The starting design is a 68-residue minibinder whose three helices and adjoining loops lie against YceD, the large ribosomal RNA subunit accumulation protein. All structures and binding outcomes here are computed, not measured.

Target: MDAVLDDPGEFCRKNQQREGRVKVADLERLSVVCASKSGELQWAVTGRISPSGHSQLDLTVKGRIDLICQRCLEAFSFDLDSRAAIILAGSEEAADEIEDALDDDDPTEVIVGGEKIDILVLVEDEVLLTIPLSPRHDICPDTSRLVFGEKRESPFAVLKNLKTDGNKKN

Starting design: QRRFSKKEVEEEIEEIKQMDDPELALRLIDRIQRMGNYFPGSVRVRRLAEEFEEELEELKEKFERRRQ

Structure prediction before any mutation:
Amino acid sequence: MDAVLDDPGEFCRKNQQREGRVKVADLERLSVVCASKSGELQWAVTGRISPSGHSQLDLTVKGRIDLICQRCLEAFSFDLDSRAAIILAGSEEAADEIEDALDDDDPTEVIVGGEKIDILVLVEDEVLLTIPLSPRHDICPDTSRLVFGEKRESPFAVLKNLKTDGNKKN
Amino acid sequence: QRRFSKKEVEEEIEEIKQMDDPELALRLIDRIQRMGNYFPGSVRVRRLAEEFEEELEELKEKFERRRQ
């Protein structure tokens, strides 16, 4: 239903839960980096009070998106199954203190909670963090550009070397 | 699984420094510079973006000169 939490603190204190779906086409920042706008993501968020006494959102995002391989510039499918813990702080100062207390390798995010939280903004944020900085196929479908400059070869040898089909989808 | 980390950013920057293709390098630099805007409310992400801001801008200028 509504993807806006009007009272995030209450959501956390009462252990409330929401879930929904969103089209990639409706996520503007994500759409810019995807190979296509097709696709749909499933999200779920649960509120709780952490052991440290902080309001916390537990977000999951699942789906499949199309990315552009940075090596060959062809599209490929990327499976998404991401989980985030997000602590809601009452102020920038409190957020800094909470962050300072976390271990360096703690994946928990700390944000300043406002009066309202738009879950779809958090979904888009999490997806963008989950996408590799340089997304690439494991094996590109056409590697001719990577092999071409290796050696002077006959046209037939070059063609044989360049026609390796590296189908690695999944 | 943490995808946007200090280690990952450092590794990508070192890889970019070795690139011969300025267009690819500039594209990847732009993606890293934008990571600070992907979860802008996160204290962790903001601190990472601030930490690498100057280095990324200098690297960007290097490749922009190479392209011209």

The binder's N-terminal loop and first helix cover target L129 and L133, while its second helix runs from target Q70 to L128. The next loop sets F39 against target I111, D125 and L129, and arginines on the third helix meet acidic target residues. In each contact below, the binder residue comes first and its target partners follow. The best design so far, on which edits are made, is called the template.

Design 1 combines R27S, Y38W, S42N and R47N. On the second helix, R27 hydrogen-bonds to Q70 and Y38 rests on L128; further along, S42 bonds to E109 and R47 pairs with D96 and D100. After these edits, the binder shows a predicted gain in affinity and becomes the template. W38 spreads over R29, V33 and L128, N42 keeps the bond to E109, and a shifted pose brings R2 to E99. The larger indole may help offset the contacts given up at binder positions 27 and 47.

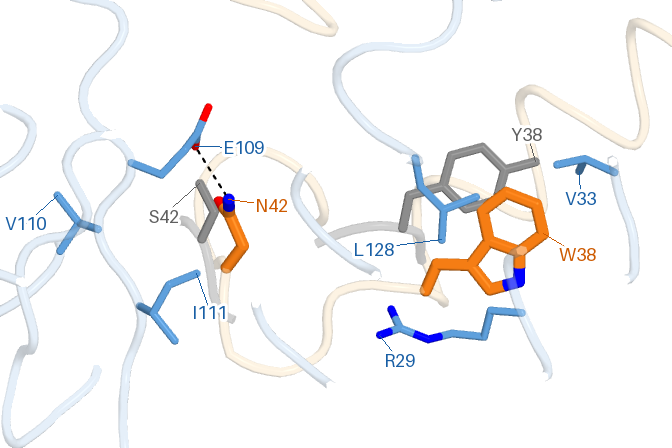
Y38W and S42N, with old side chains gray, new ones orange, and target residues including R29, V33, E109 and L128 blue. These views use one predicted model apiece and draw its polar contacts as dashes; a bond that most other predictions lack is treated as absent in the text.

Design 2 carries Q1H, R3N and R44H. Q1 only grazes the target, whereas R3 forms salt bridges with E109 and E126, and R44, on the third helix, with E109. The prediction classes this mutant as strongly affinity-reducing. No reliable pose emerges, so new contacts cannot be assigned, but removing positive charge opposite these glutamates is a plausible cause.

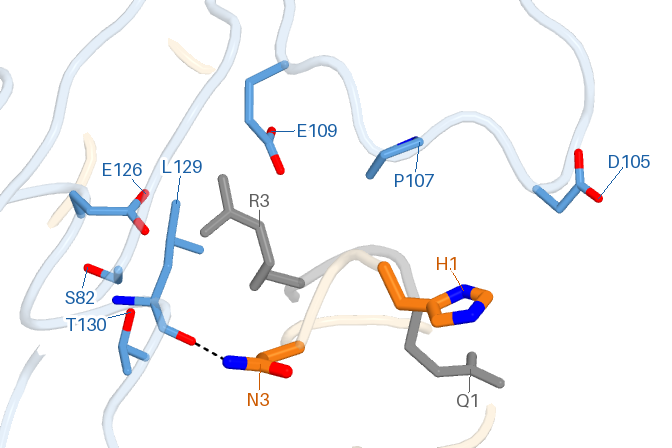
R3N and Q1H with target P107, E109 and E126.

Design 3 introduces F4L, F39H and R44T. In the template, F4 lies on L133, F39 on D125, L128 and L129, and R44 pairs with E109. In this variant, modelled binding is much weaker. The pose moves, with L4 on L129, H39 bonded to D125 and T44 to E99. These polar contacts probably cannot repay the lost charge and hydrophobic surface.

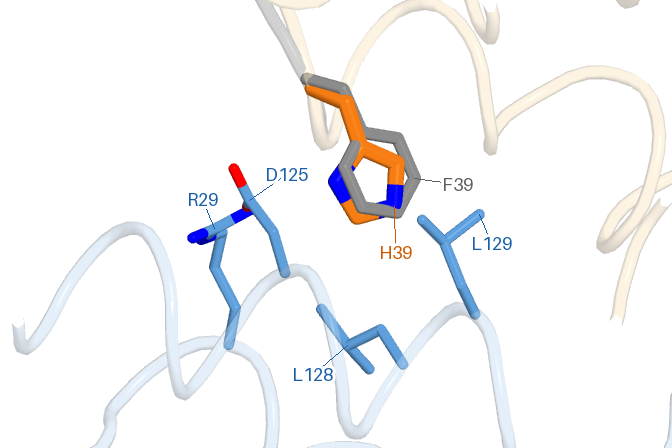
F39H with target D125, L128 and L129.

Design 4 makes L28N, W38E and R44Y, where L28 touches Q70 and S134, W38 covers R29, V33 and L128, and R44 pairs with E109. A large loss in affinity is predicted. E38 retains only a backbone bond to R29, N28 makes little contact, and Y44 cannot form a salt bridge. Uncovering the target's hydrophobic V33 and L128 likely contributes.

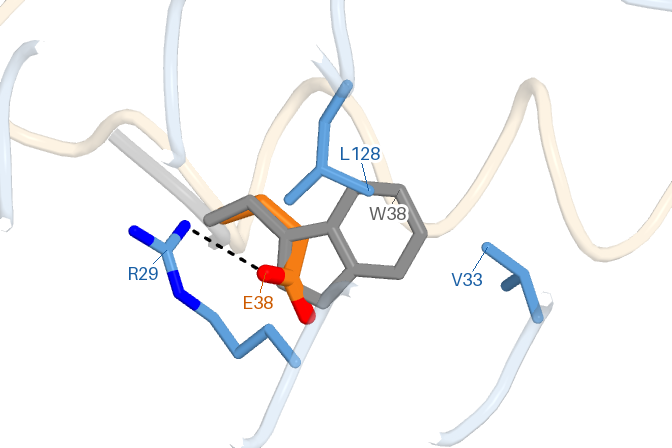
W38E with target R29, V33 and L128.

Design 5 comprises R3K, E8F, L28F and I32V. Besides its salt bridges, R3 contacts L129 and T130; E8 lies on L133, L28 on Q70 and S134, and I32 skims L133. The computed effect is strongly affinity-reducing. K3 keeps the salt bridges and F8 adds P132, but the pose shifts and R2 leaves E99. K3 also misses L129 and T130, suggesting that arginine supplies more than charge.

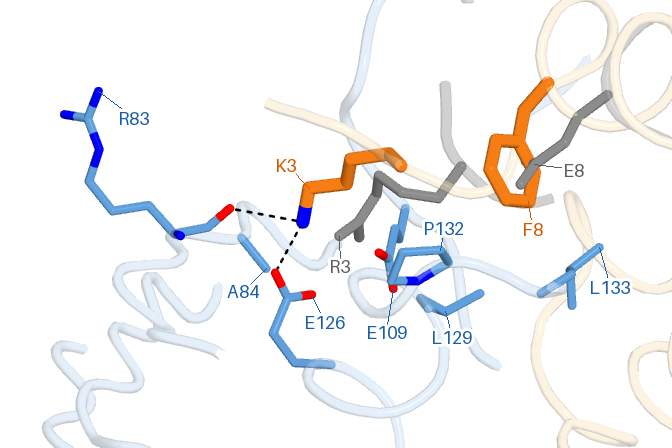
R3K and E8F with target E109, E126, P132 and L133.

Design 6 brings R2S, R3Y, E12V and L28Q. R2 holds E99 and the backbone of D106 and T108, R3 holds E109 and E126, E12 rests on L133, and L28 on Q70 and S134. Binding is expected to be far weaker than in the template. In a displaced pose, Y3 lies on P107, V12 reaches S134 and Q28 bonds to Q70. The N-terminal salt bridges are gone, probably removing an anchor.

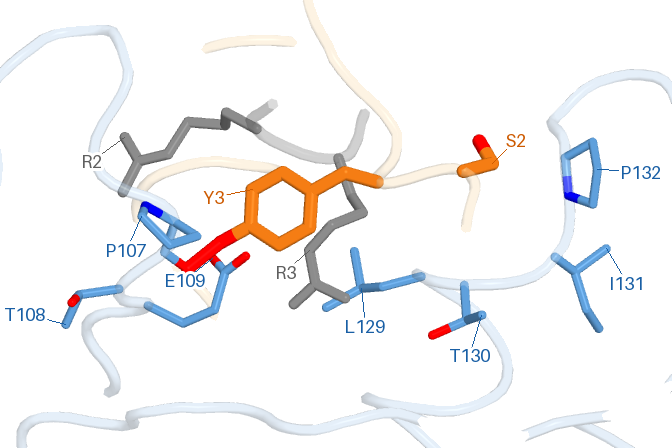
R3Y and R2S with target P107, E109 and T130.

Design 7 joins S27R, F39L and G41H. S27 scarcely reaches Q70; in the loop, F39 lies on D125, L128 and L129, and G41 bonds backbone to backbone with V112. After these edits, predicted affinity rises, and this design becomes the template. H41 keeps the backbone bond while resting on I111 and hydrogen-bonding to D125, and R27 regains Q70. L39 stays on D125 and L129, as M35 gains L129 and W38 gains V32. Histidine may fill space that glycine left empty, and leucine may let its neighbours settle, although no edit is tested alone.

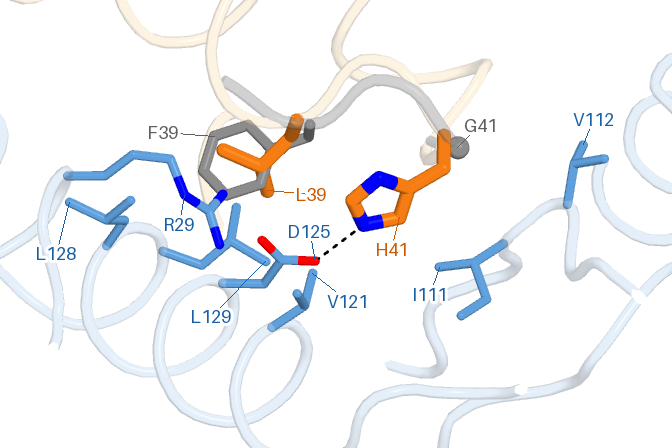
F39L and G41H with target I111, V112, D125 and L129.

Design 8 installs W38Y, L39Y and N42Y. W38 spans R29, V32, V33 and L128, L39 sits on D125 and L129, and N42 bonds to E109. The mutant is predicted to be strongly affinity-reducing. Y39 and Y42 make broad contacts, yet Y38 loses V32, and L24 and R27 both release Q70. Extra bulk in the loop may unseat the second helix.

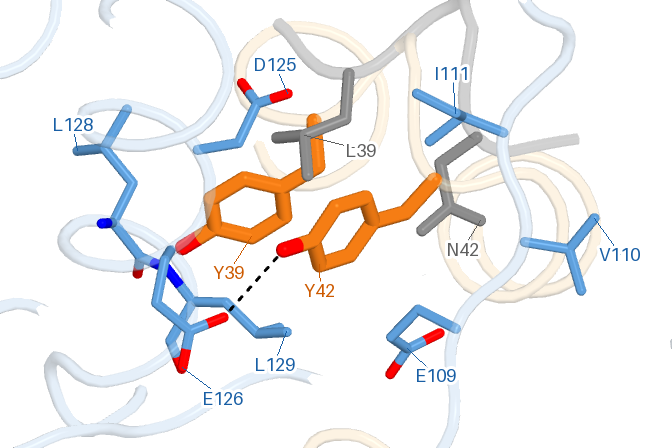
N42Y and L39Y with target E109, D125, E126 and L129.

Design 9 contains R27L, L28K, L39S and R46P. R27 bonds to Q70, L28 touches S134, L39 meets D125 and L129, and R46 pairs with E92. In this variant, the modelled bond with the target is weaker. The pose shifts, with L27 on I68 and Q70, K28 bonded to Q70 and S134, and S39 to D125. P46 gives up E92 and may distort the third helix, perhaps outweighing the new bonds.

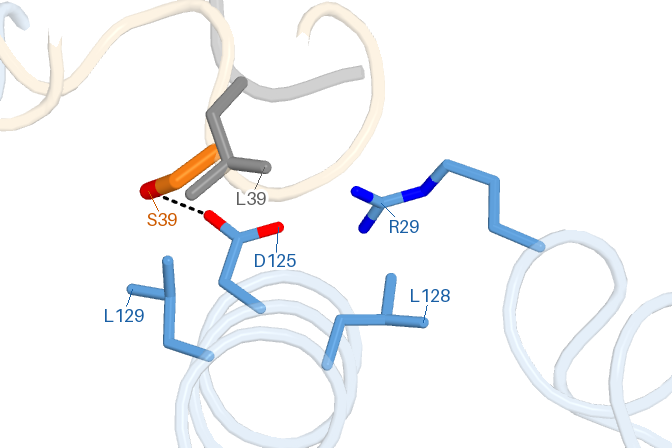
L39S with target D125 and L129.

Design 10 alters the N-terminal region with Q1E, F4Y and E8D. Q1 brushes P107, while F4 and E8 lie against L133. The edits bring a large predicted loss in affinity. Y4 adds a bond to the L128 backbone as R31 loses its own, and the shorter D8 hardly reaches L133. The added hydroxyl may disturb the arrangement around these target leucines.

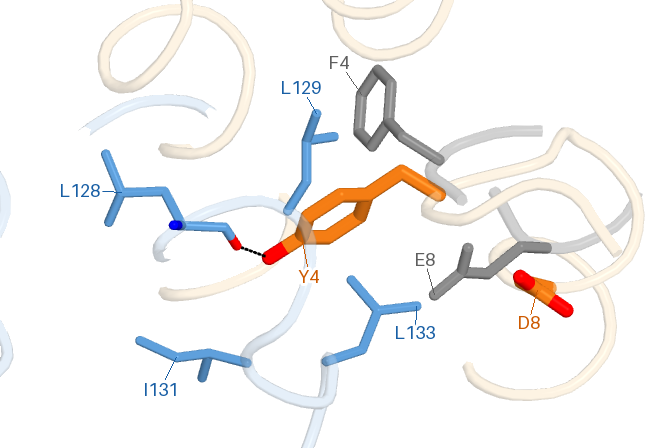
F4Y and E8D with target L128, L129 and L133.

Design 11 combines I32T, L39I, V45L and R46K. I32 and V45 are marginal to the interface, L39 lies on D125 and L129, and R46 pairs with E92. The prediction classes it as strongly affinity-reducing. I39 and K46 keep the same partners, so local contacts explain little, though elsewhere R3 loses E109 and L24 loses Q70.

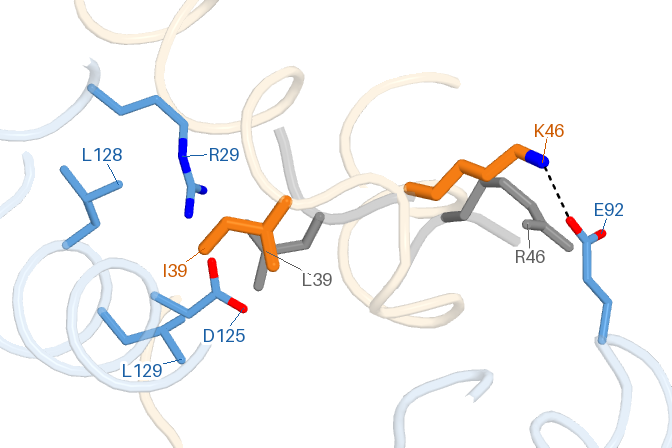
L39I and R46K with target E92, D125 and L129.

Design 12 carries L28I, I32M, R34E and L39Y. L28 touches S134, I32 and R34 graze L133 and V32 respectively, and L39 meets D125 and L129. Computed binding is much weaker than in the template. I28 and M32 change little, E34 makes no lasting contact, and Y39 extends to L128. M35 slips off L129 and W38 off V32, which suggests crowding by the ring.

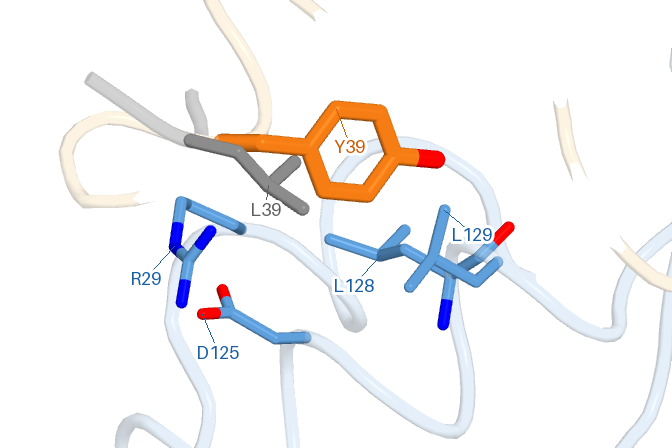
L39Y with target D125, L128 and L129.

Design 13 makes R3Y, E12D and L39N, where R3 pairs with E109 and E126, E12 rests on L133, and L39 on D125 and L129. Affinity is predicted to fall steeply. D12 keeps L133, but the pose changes: Y3 moves to I131 and P132, R2 leaves E99, and N39 is left with faint contact. Loss of the arginine anchor and of leucine packing could each contribute.

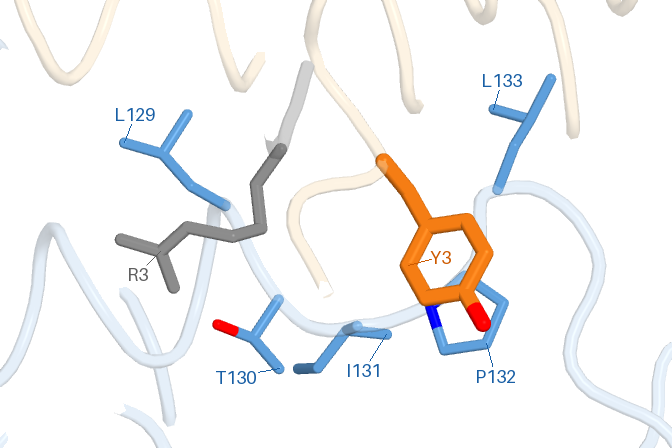
R3Y with target L129, I131 and P132, the old binder laid onto the new pose.

Design 14 introduces R34Q, M35G and V45I. M35 lies across L128 and L129, while R34 and V45 only skim the target. The modelled effect is strongly affinity-reducing. None of the new residues holds a steady contact. Glycine strips hydrophobic cover from the target leucines and tends to loosen a helix, making M35G the likeliest cause.

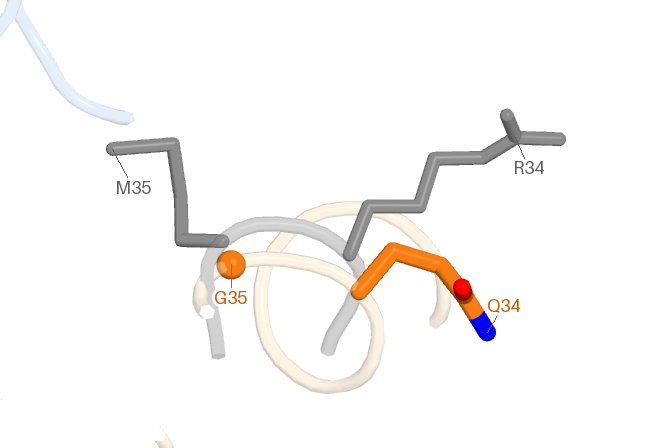
M35G and R34Q, with the old binder laid onto the new pose and no target residue near enough to draw.

Design 15 comprises L24Y, R34M and L39Y. L24 rests on Q70, R34 brushes V32, and L39 sits on D125 and L129. In this variant, binding is expected to be far weaker. Y24 bonds to S134, Y39 trades L129 for L128, and M34 covers V32, V33 and L128. W38 loses V33 and L128, so the new contacts seem to displace existing ones.

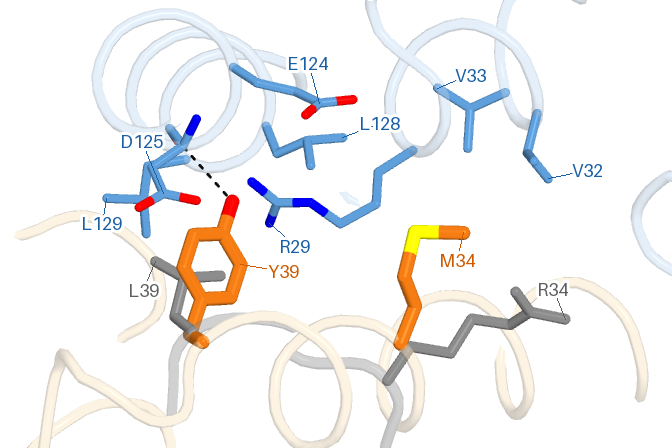
L39Y and R34M with target V32, V33, D125 and L128.

Design 16 brings F4I, E12T, R27I and R31Q. F4, E12 and R31 surround L133, R31 also bonds to the L128 backbone, and R27 bonds to Q70. After these edits, the binder shows a large predicted loss in affinity. I4 moves to L129, T12 and Q31 hardly reach L133, and I27 is disengaged. The shorter side chains probably leave target L133 exposed.

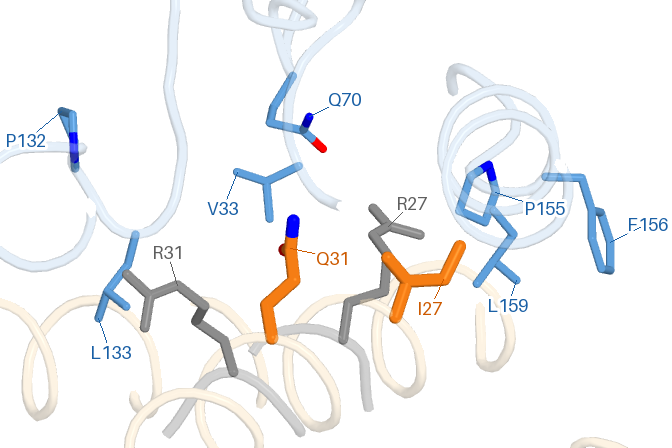
R31Q and R27I with target Q70, P132 and L133.

Design 17 joins Q1F, R27Y, L28E and L39N. Q1 grazes P107, R27 bonds to Q70, L28 touches S134, and L39 meets D125 and L129. The mutant is predicted to be strongly affinity-reducing. F1 and E28 find no stable partner, Y27 turns to L159, and N39 keeps only L129. L24 also leaves Q70, suggesting that this end of the second helix loses its hold.

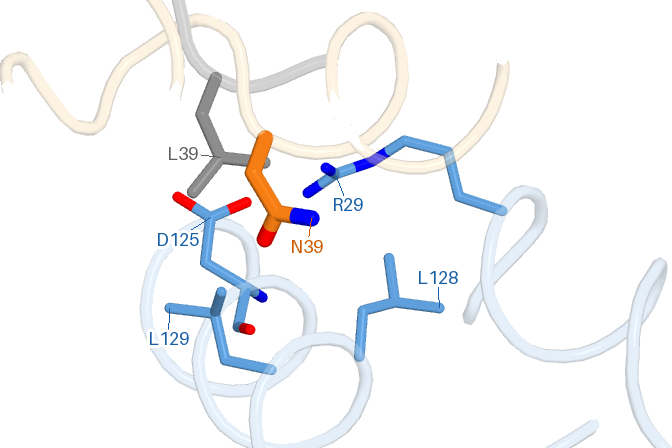
L39N with target R29, D125 and L129.

The best design overall is design 7, predicted to bind far better than the start. It carries Y38W, F39L, G41H, S42N and R47N, with position 27 restored to arginine.

Final design: QRRFSKKEVEEEIEEIKQMDDPELALRLIDRIQRMGNWLPHNVRVRNLAEEFEEELEELKEKFERRRQ

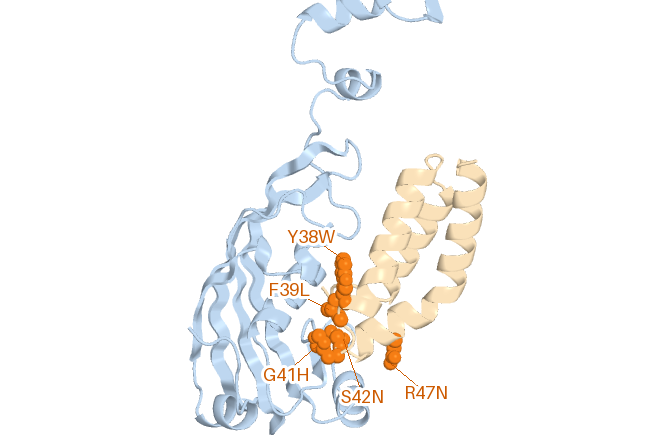
The final complex, with the target pale blue, the binder pale orange and side chains that differ from the start as orange spheres.

Because the edits come in groups, preferences at single positions are inferences. The predictions favor a hydrophobic centre: W38 over target V32, V33 and L128, M35 and L39 on target L129, and F4 with the long side chains of E8, E12 and R31 around target L133. Beside it they favor polar loop residues, with H41 reaching target D125 and N42 target E109. Arginines at binder positions 2, 3, 44 and 46 suit the target's acidic E92, E99, E109 and E126, while L24, R27 and L28 hold the edge at target Q70 and S134.

The predictions disfavor replacing those arginines, shortening the side chains around target L133, putting glycine or proline into the contacting helices, and exchanging binder L39 for an aromatic, polar or beta-branched residue. They favor additions that leave the existing packing and salt bridges in place over new contacts that displace them.